Designing a two-helix minibinder against a Propionibacterium MarR family protein

The starting design is a minibinder of 70 residues, two helices joined by a loop, set against a largely helical MarR family protein from Propionibacterium (possibly just one domain of it). The structures and the effect of every change are inferred by computation, and none has been measured.

Target sequence: MCADMVEATRQTSVDALQRIRETRELVARISPAIRRGGLSLEAFLALSALQGASPRGLSMSELAKSTGATPPTLTRHIDTLAARSMVYREIDVRDRRSTVIHISKIGRAAISRIDEQLDAMV

Starting binder: SPEEVERAASGFLQAIRGFLAYRRRRRRRRARGDDSDDDEEEEEAATRRFVQRFQQAQRPFEEALDEFLA

The binder's first helix runs along the target's helix from Thr12 to Val27, laying its own Phe12, Leu13 and Ile16 across the target's Glu22, Thr23, Leu26 and Val27. Further along, binder Phe19 meets the target's Phe44 and Leu45, and a cluster of binder arginines reaches the target's Asp115 and Asp119. The second helix comes back past the target's Gly52, Leu45 and Thr67, and ends with binder Leu65 and Phe68 on the target's Ile20. Each step changes binder residues and is compared with the working design, the best one so far.

1. For arginine in place of Leu13 and leucine in place of Arg17, predicted binding to the target is higher. These first-helix positions are about a turn apart. Leu13 lay against the target's Glu22 and Leu26, which Arg17 only grazed; now Arg13 lies on Glu22 and Leu17 covers Leu26. The swap plausibly suits both, putting positive charge by an acid and leucine on leucine, though binder Glu6 and Ser10 lose their polar bonds to the target's Arg19. Both changes are carried forward.

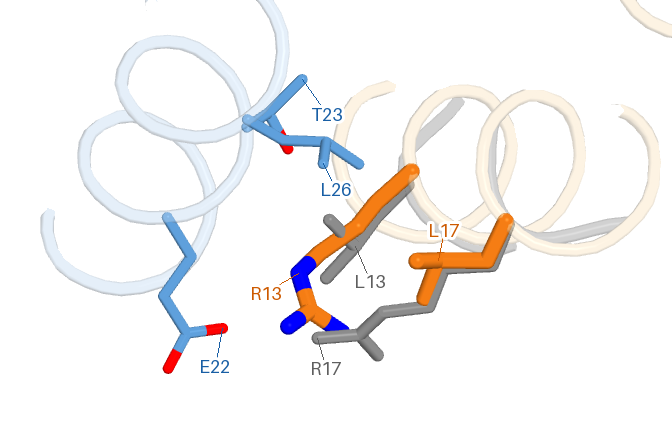
Arginine in place of Leu13 and leucine in place of Arg17 near the target's Glu22, Thr23 and Leu26, with old side chains gray, new ones orange and target residues blue. These views use one predicted model apiece and draw its polar contacts as dashes; the discussion ignores those that don't recur across predictions.

2. With arginine in place of Gln52, predicted binding is essentially unchanged. This second-helix glutamine rests on the target's Ser66. The arginine hydrogen-bonds to the backbone of the target's Lys65, and its own backbone bonds to that of Ser66. The extra bonds bring no evident gain, perhaps because water satisfies these groups about as well. Gln52 stays.

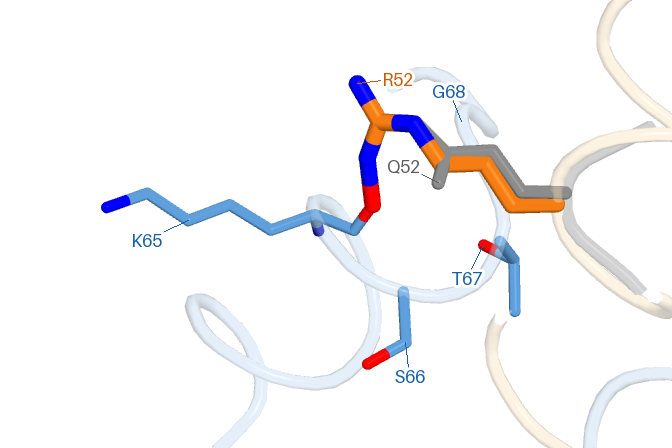
Arginine in place of Gln52, beside the target's Lys65, Ser66, Thr67 and Gly68.

3. Glutamate in place of Leu69 has no appreciable effect on expected affinity. The leucine, at the end of the second helix, only brushes the target's Arg24, and the glutamate finds no lasting partner, despite that arginine's opposite charge. The position seems too peripheral to matter much, and the working design keeps its leucine.

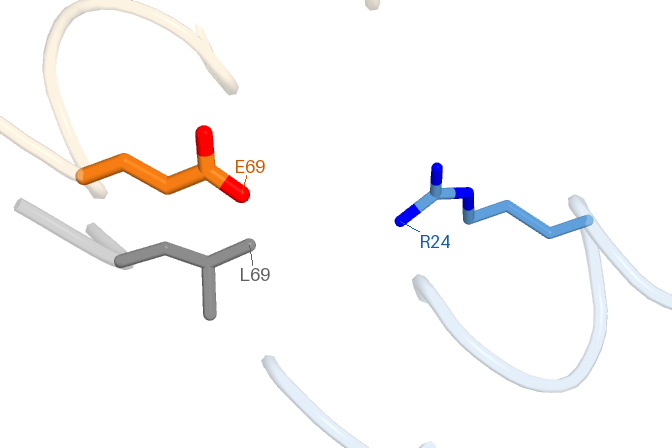
Glutamate in place of Leu69, with the target's Arg24.

4. As for asparagine in place of Arg23, the binder is predicted to bind about as well as before. From the first helix, Arg23 hydrogen-bonds to the target's Ser48 and forms a salt bridge with its Asp115, which the shorter asparagine scarcely reaches. Binder Arg26, however, gives up its bond to the target's Gln51 and takes over the bridge, which probably makes up for the loss. The change is not adopted here.

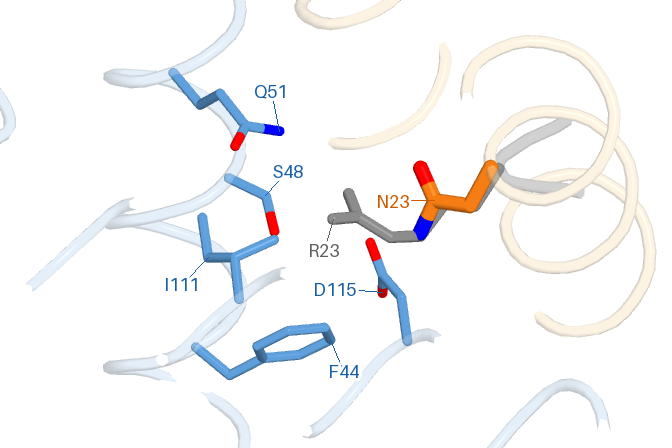
Asparagine in place of Arg23, among the target's Phe44, Ser48, Gln51 and Asp115.

5. For methionine in place of Glu3 and tryptophan in place of Arg23, predicted binding is far lower. Glu3, at the start of the first helix, hardly meets the target's Thr12, while Arg23 bonds to the target's Ser48 and Asp115. The variant cannot be placed reliably, so its contacts are unknown. A bulky ring in that polar site is the likelier trouble, but the methionine cannot be cleared. Neither is kept.

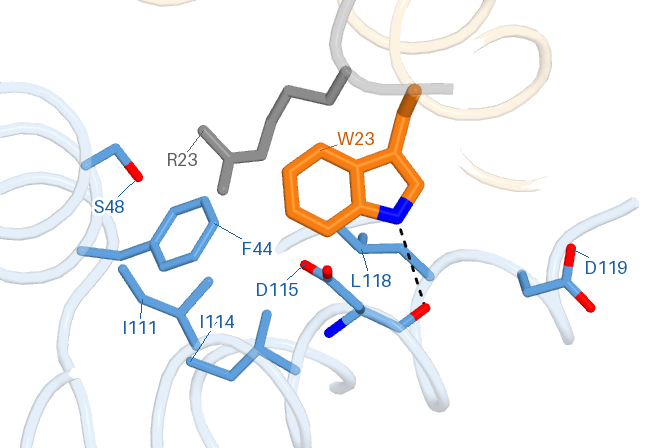
Tryptophan in place of Arg23, with the target's Phe44, Ser48, Asp115 and Leu118.

6. With aspartate in place of Glu44 and methionine in place of Phe61, predicted binding is greatly weakened. Both sit in the second helix, where Glu44 lies over the target's Gly52 and Ala53 and pairs with its Arg56, and Phe61 rests on the target's Thr23. Again no dependable arrangement emerges. The shorter acid may fit poorly, or the flexible methionine may be a weak substitute for a flat ring. Both are dropped.

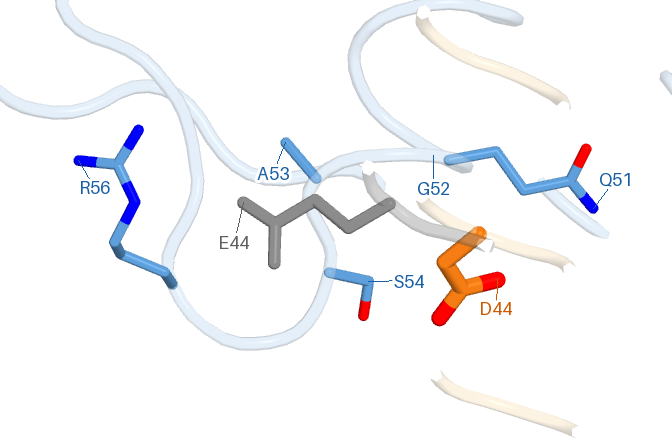
Aspartate in place of Glu44, near the target's Gly52, Ala53, Ser54 and Arg56.

7. The expected effect on affinity of methionine in place of Phe19 and glutamine in place of Arg24 is detrimental. In the first helix, Phe19 spans the target's Phe44 and Leu45, whereas methionine keeps only Leu45. Gln24 still lies on the target's Asp119, as the arginine did, and adds its Val122, but offers the acid no positive charge. Either the lost ring contact or the lost charge could be responsible, and the working design stands.

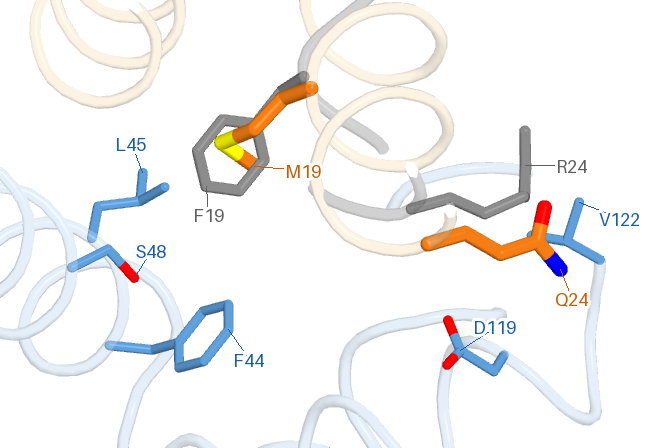
Methionine in place of Phe19 and glutamine in place of Arg24, with the target's Phe44, Leu45, Asp119 and Val122.

8. As for serine in place of Glu6, the binder ends up binding better in the prediction. Early in the first helix, Glu6 lies against the target's Ala16 and Arg19, but it has had no salt bridge there since step 1 and sits close to the target's Asp15. Serine keeps the Ala16 contact without setting one acid beside another, which is the likely benefit. Binder Arg23 also gains a hydrogen bond to the target's Gln51. Ser6 joins the working design.

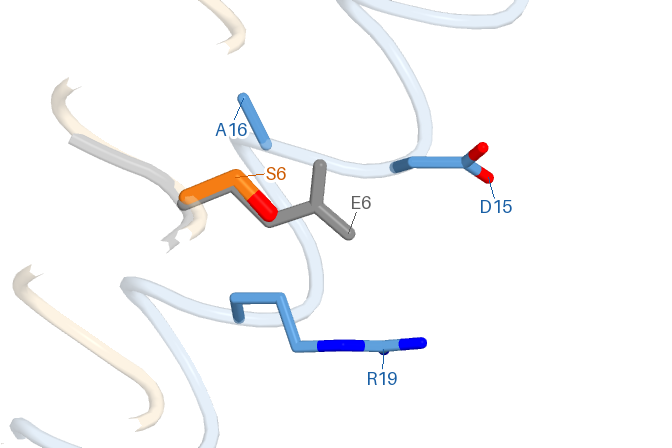
Serine in place of Glu6, facing the target's Asp15, Ala16 and Arg19.

9. For glycine in place of Ser6 and tyrosine in place of Leu69, predicted binding holds steady. Where serine sat on the target's Ala16, glycine only skims Ala16 and Arg19. At the binder's other end, tyrosine trades a faint contact with the target's Arg24 for equally faint ones with its Leu17 and Ile20. This fits the idea that shedding the acid at position 6 matters more than serine's hydroxyl. Neither change is taken up.

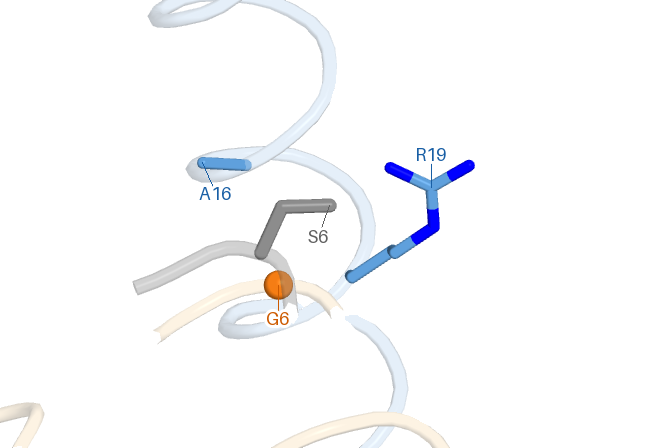
Glycine in place of Ser6, with the target's Ala16 and Arg19.

10. With glycine in place of Arg13 and aspartate in place of Phe19, predicted binding falls far below that of the working design. Arg13 covers the target's Glu22 and Thr23, and Phe19 its Phe44 and Leu45. The variant has no trustworthy placement, and both changes offer a possible reason: glycine removes a contacting side chain and tends to loosen a helix, while aspartate brings charge to a hydrophobic patch. Both are discarded.

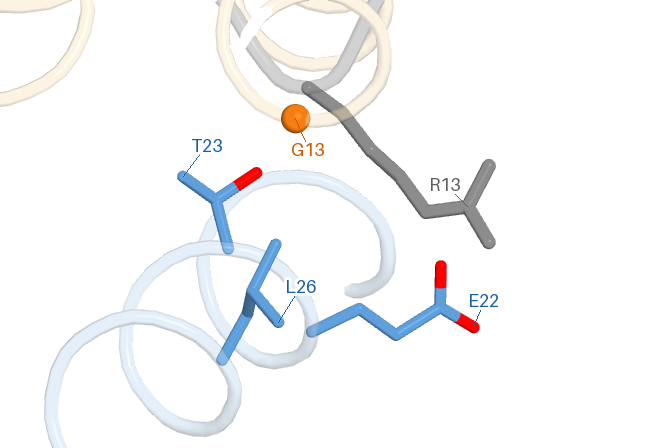
Glycine in place of Arg13, opposite the target's Glu22, Thr23 and Leu26.

11. Isoleucine in place of Val5 and leucine in place of Arg13 have a strongly detrimental effect on expected affinity. Ile5 sits on the target's Ile20 just as valine did. Leu13 leaves the target's Glu22 and Thr23 for its Leu26, which binder Leu17 already serves. Together with step 1, this suggests that arginine is valuable beside Glu22, although the larger side chain at position 5 may share the blame. Val5 and Arg13 remain.

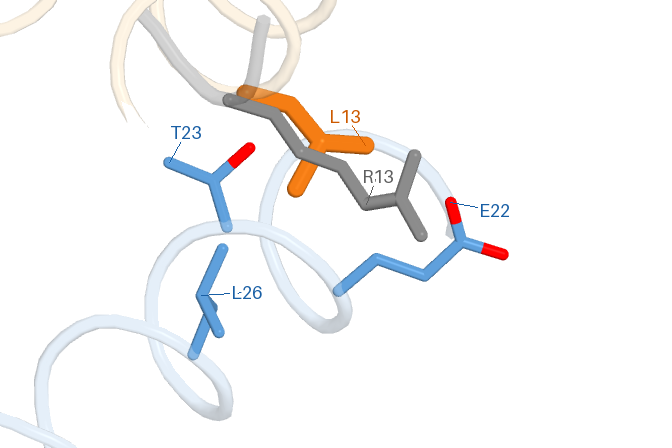
Leucine in place of Arg13, with the target's Glu22, Thr23 and Leu26.

12. As for glutamate in place of Arg23 and leucine in place of Phe54, the binder is expected to bind much worse. Arg23 bonds to the target's Ser48, Gln51 and Asp115, while Phe54, in the second helix, covers the target's Leu41 and Leu45. The modelled complex is too uncertain for new contacts to be read. Glutamate would face a like charge at Asp115, and leucine would fill less of the hydrophobic site; either could hurt. Neither is retained.

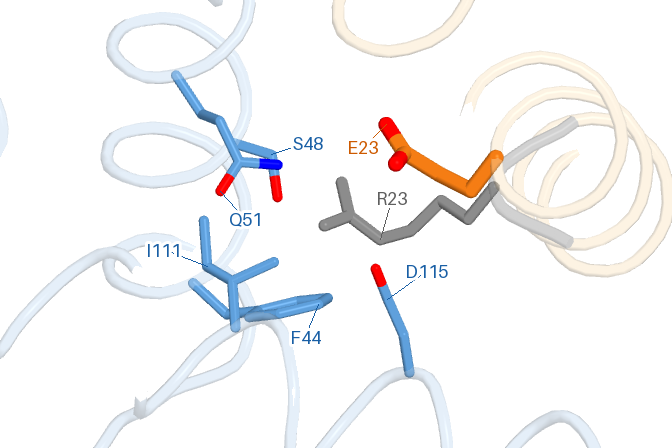
Glutamate in place of Arg23, among the target's Phe44, Ser48, Gln51 and Asp115.

13. For asparagine in place of both Arg23 and Glu44, predicted binding is higher. Asn23 gives up the arginine's bonds but settles against the target's Asp115 and hydrogen-bonds to its backbone, while binder Arg26 again supplies the salt bridge. Asn44 exchanges the pairing with the target's Arg56 for a hydrogen bond to the backbone of its Ser54, and binder Arg48 gains one to the backbone of the target's Gly52. Short amides appear to suit these backbone groups. Since Asn23 alone was neutral on an earlier design in step 4, the gain probably involves Asn44 or the combination. Both are carried forward.

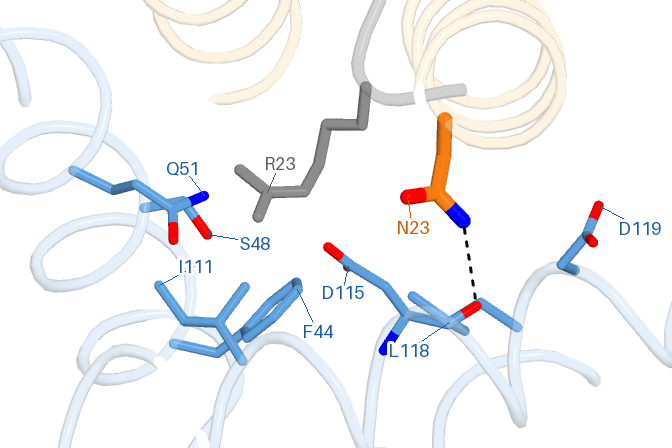
Asparagine in place of Arg23, with the target's Ser48, Gln51, Asp115 and Asp119.

14. With leucine in place of Asp35 and arginine in place of Ala57, predicted binding is weakened. Neither the loop position, 35, nor the second-helix position, 57, holds a contact with the target before or after. Elsewhere, binder Phe54 loses the target's Ile30, and binder Gln55 its hydrogen bond to the target's Ser66. Any effect seems indirect, perhaps through the seating of the second helix, and the pair is set aside.

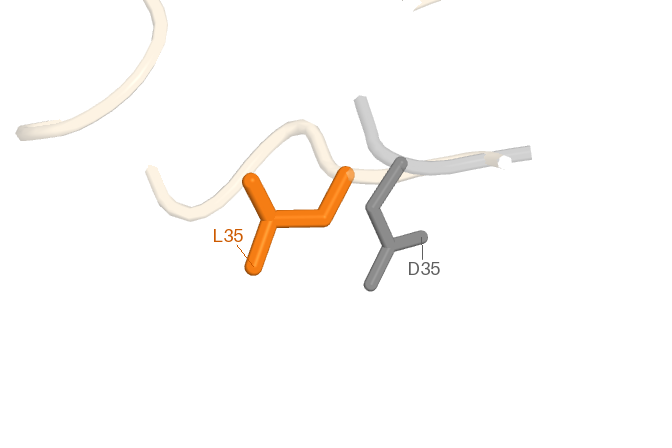
Leucine in place of Asp35, with no target residue near enough to draw.

15. The expected effect on affinity of lysine in place of Arg24 and methionine in place of Gln58 is severely detrimental. Arg24 now lies on the target's Asp119 and Val122, forming a salt bridge with the first and a hydrogen bond to the backbone of the second. Lysine keeps the charge but only grazes Asp119. Met58, in the second helix, is as marginal at the target's Leu41 as glutamine was. Arginine's broad, branched tip may be what holds both partners, though the lysine is not tested alone. Both changes are rejected.

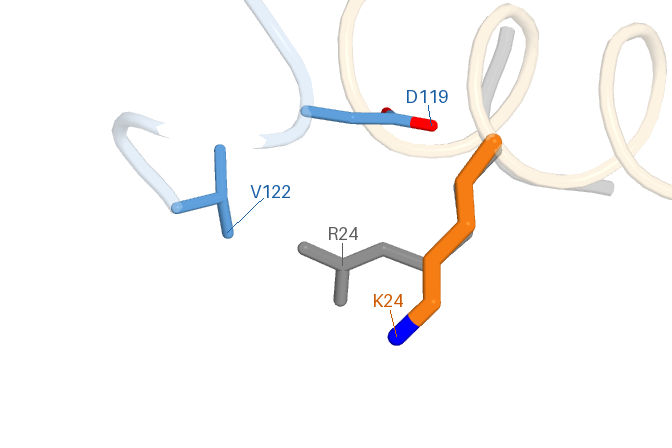
Lysine in place of Arg24, beside the target's Asp119 and Val122.

16. As for leucine in place of Ala21 and glutamate in place of Gln52, the binder ends up with much poorer predicted binding. Position 21, in the first helix, stays clear of the target. Gln52 no longer has a stable contact, and glutamate just brushes the target's Ser66. Nearby, binder Gln55 loses the target's Leu45 and Ser66, hinting at a local shift, but the changed residues' own contacts do not explain so large a drop. The working design is unaltered.

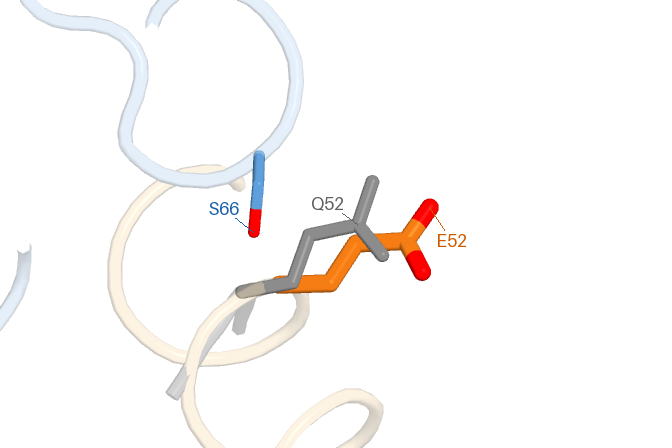
Glutamate in place of Gln52, with the target's Ser66.

17. For valine in place of Arg48, predicted binding is lower. From the second helix, arginine lies across the target's Gly52 and Ala53 and hydrogen-bonds to the Gly52 backbone. Valine still meets Gly52, but it is too short to cover both residues and its side chain cannot donate a hydrogen bond. That probably accounts for the loss, with valine's poorer fit in helices perhaps adding to it. Arg48 stays.

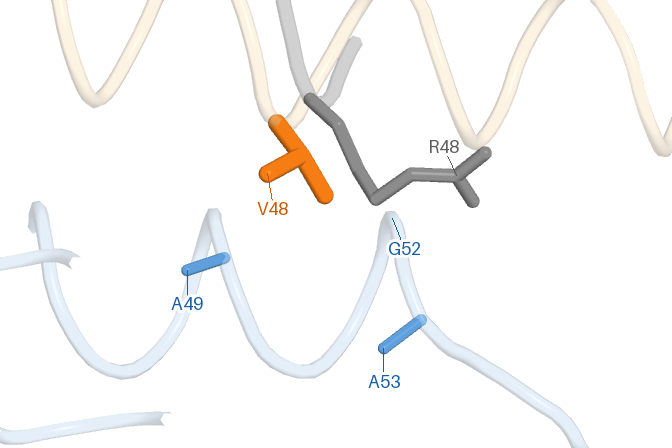
Valine in place of Arg48, near the target's Ala49, Gly52 and Ala53.

18. With glutamate in place of Ala45, predicted binding is sharply weakened. Both side chains make only glancing contact with the target's Gly52 from the second helix. Farther off, binder Asn23 shifts its hydrogen bond away from the backbone of the target's Asp115, and binder Phe61 loses the target's Ile20. The local contacts leave the size of the loss unexplained, and alanine is kept.

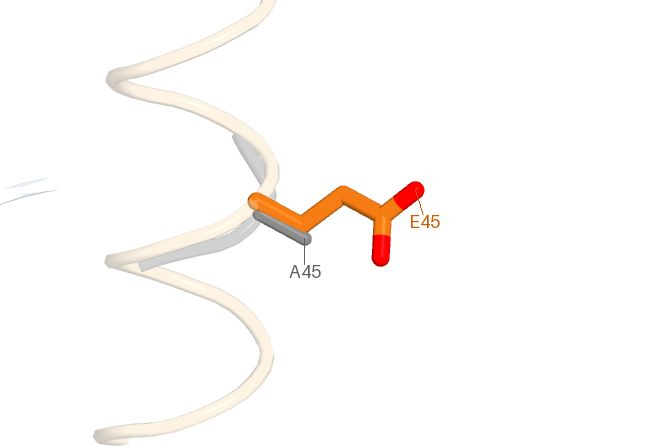
Glutamate in place of Ala45, with no target residue close enough to show.

19. Arginine in place of Ala57 and aspartate in place of Glu62 have a large detrimental effect on expected affinity. Neither second-helix position engages the target, before or after. Binder Arg27 gains a salt bridge to the target's Glu116, but binder Leu20 and Phe54 both lose the target's Ile30. Arg57 is common to this step and step 14, which makes it suspect without isolating it, and aspartate is also a poorer helix former than glutamate. Neither is adopted.

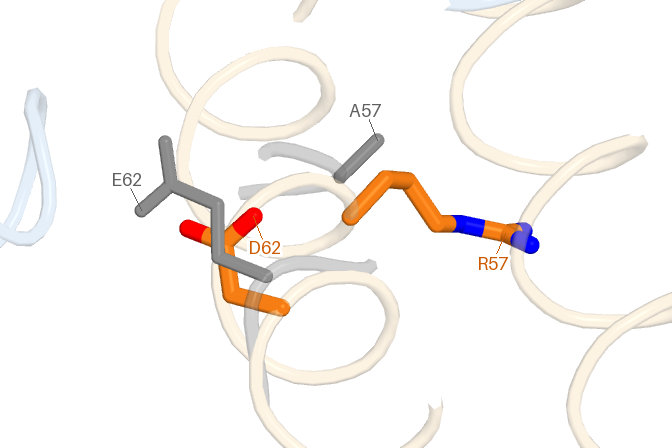
Aspartate in place of Glu62 and arginine in place of Ala57, with no target residue within drawing range.

The best design overall is the one from step 13, carrying Ser6, Arg13, Leu17, Asn23 and Asn44. Its predicted binding is far better than that of the start, and its interface is modelled with confidence.

Final binder: SPEEVSRAASGFRQAILGFLAYNRRRRRRRARGDDSDDDEEEENAATRRFVQRFQQAQRPFEEALDEFLA

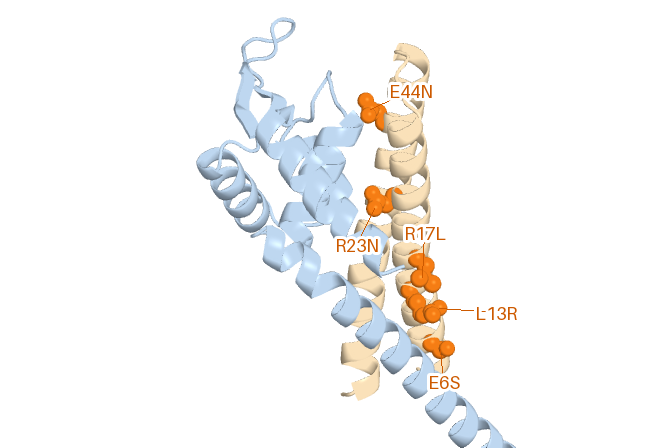
The whole final complex, with the target pale blue, the binder pale orange and the side chains that differ from the start as orange spheres.

The predictions favor a binder that covers this target's hydrophobic surfaces and matches the polar groups between them. Binder Ile16 and Leu17 cover the target's Leu26, Phe19 its Phe44, and Leu20 and Phe54 meet at its Ile30, with Phe54 also on its Leu41 and Leu45. The rings at 19, 54 and 61 look worth keeping, although each was replaced only alongside another change. Binder Phe12, on the target's Thr23 and Val27, and Leu65 and Phe68, on its Ile20, complete this surface but were never varied.

For the polar contacts, the predictions favor binder arginines at 13, by the target's Glu22; at 24, by its Asp119 and Val122; and at 48, by its Gly52. Asparagine suits binder positions 23 and 44, where it bonds to the target's backbone while binder Arg26 pairs with Asp115, and position 6 does best small and uncharged. They argue against an acid facing the target's Asp15, against valine at binder 48 or glutamate at 45 and, less certainly, against an acid or a bulky ring at 23. Binder position 69 appears tolerant, but lack of contact is no guarantee of that, since several changes away from the target also lower predicted binding.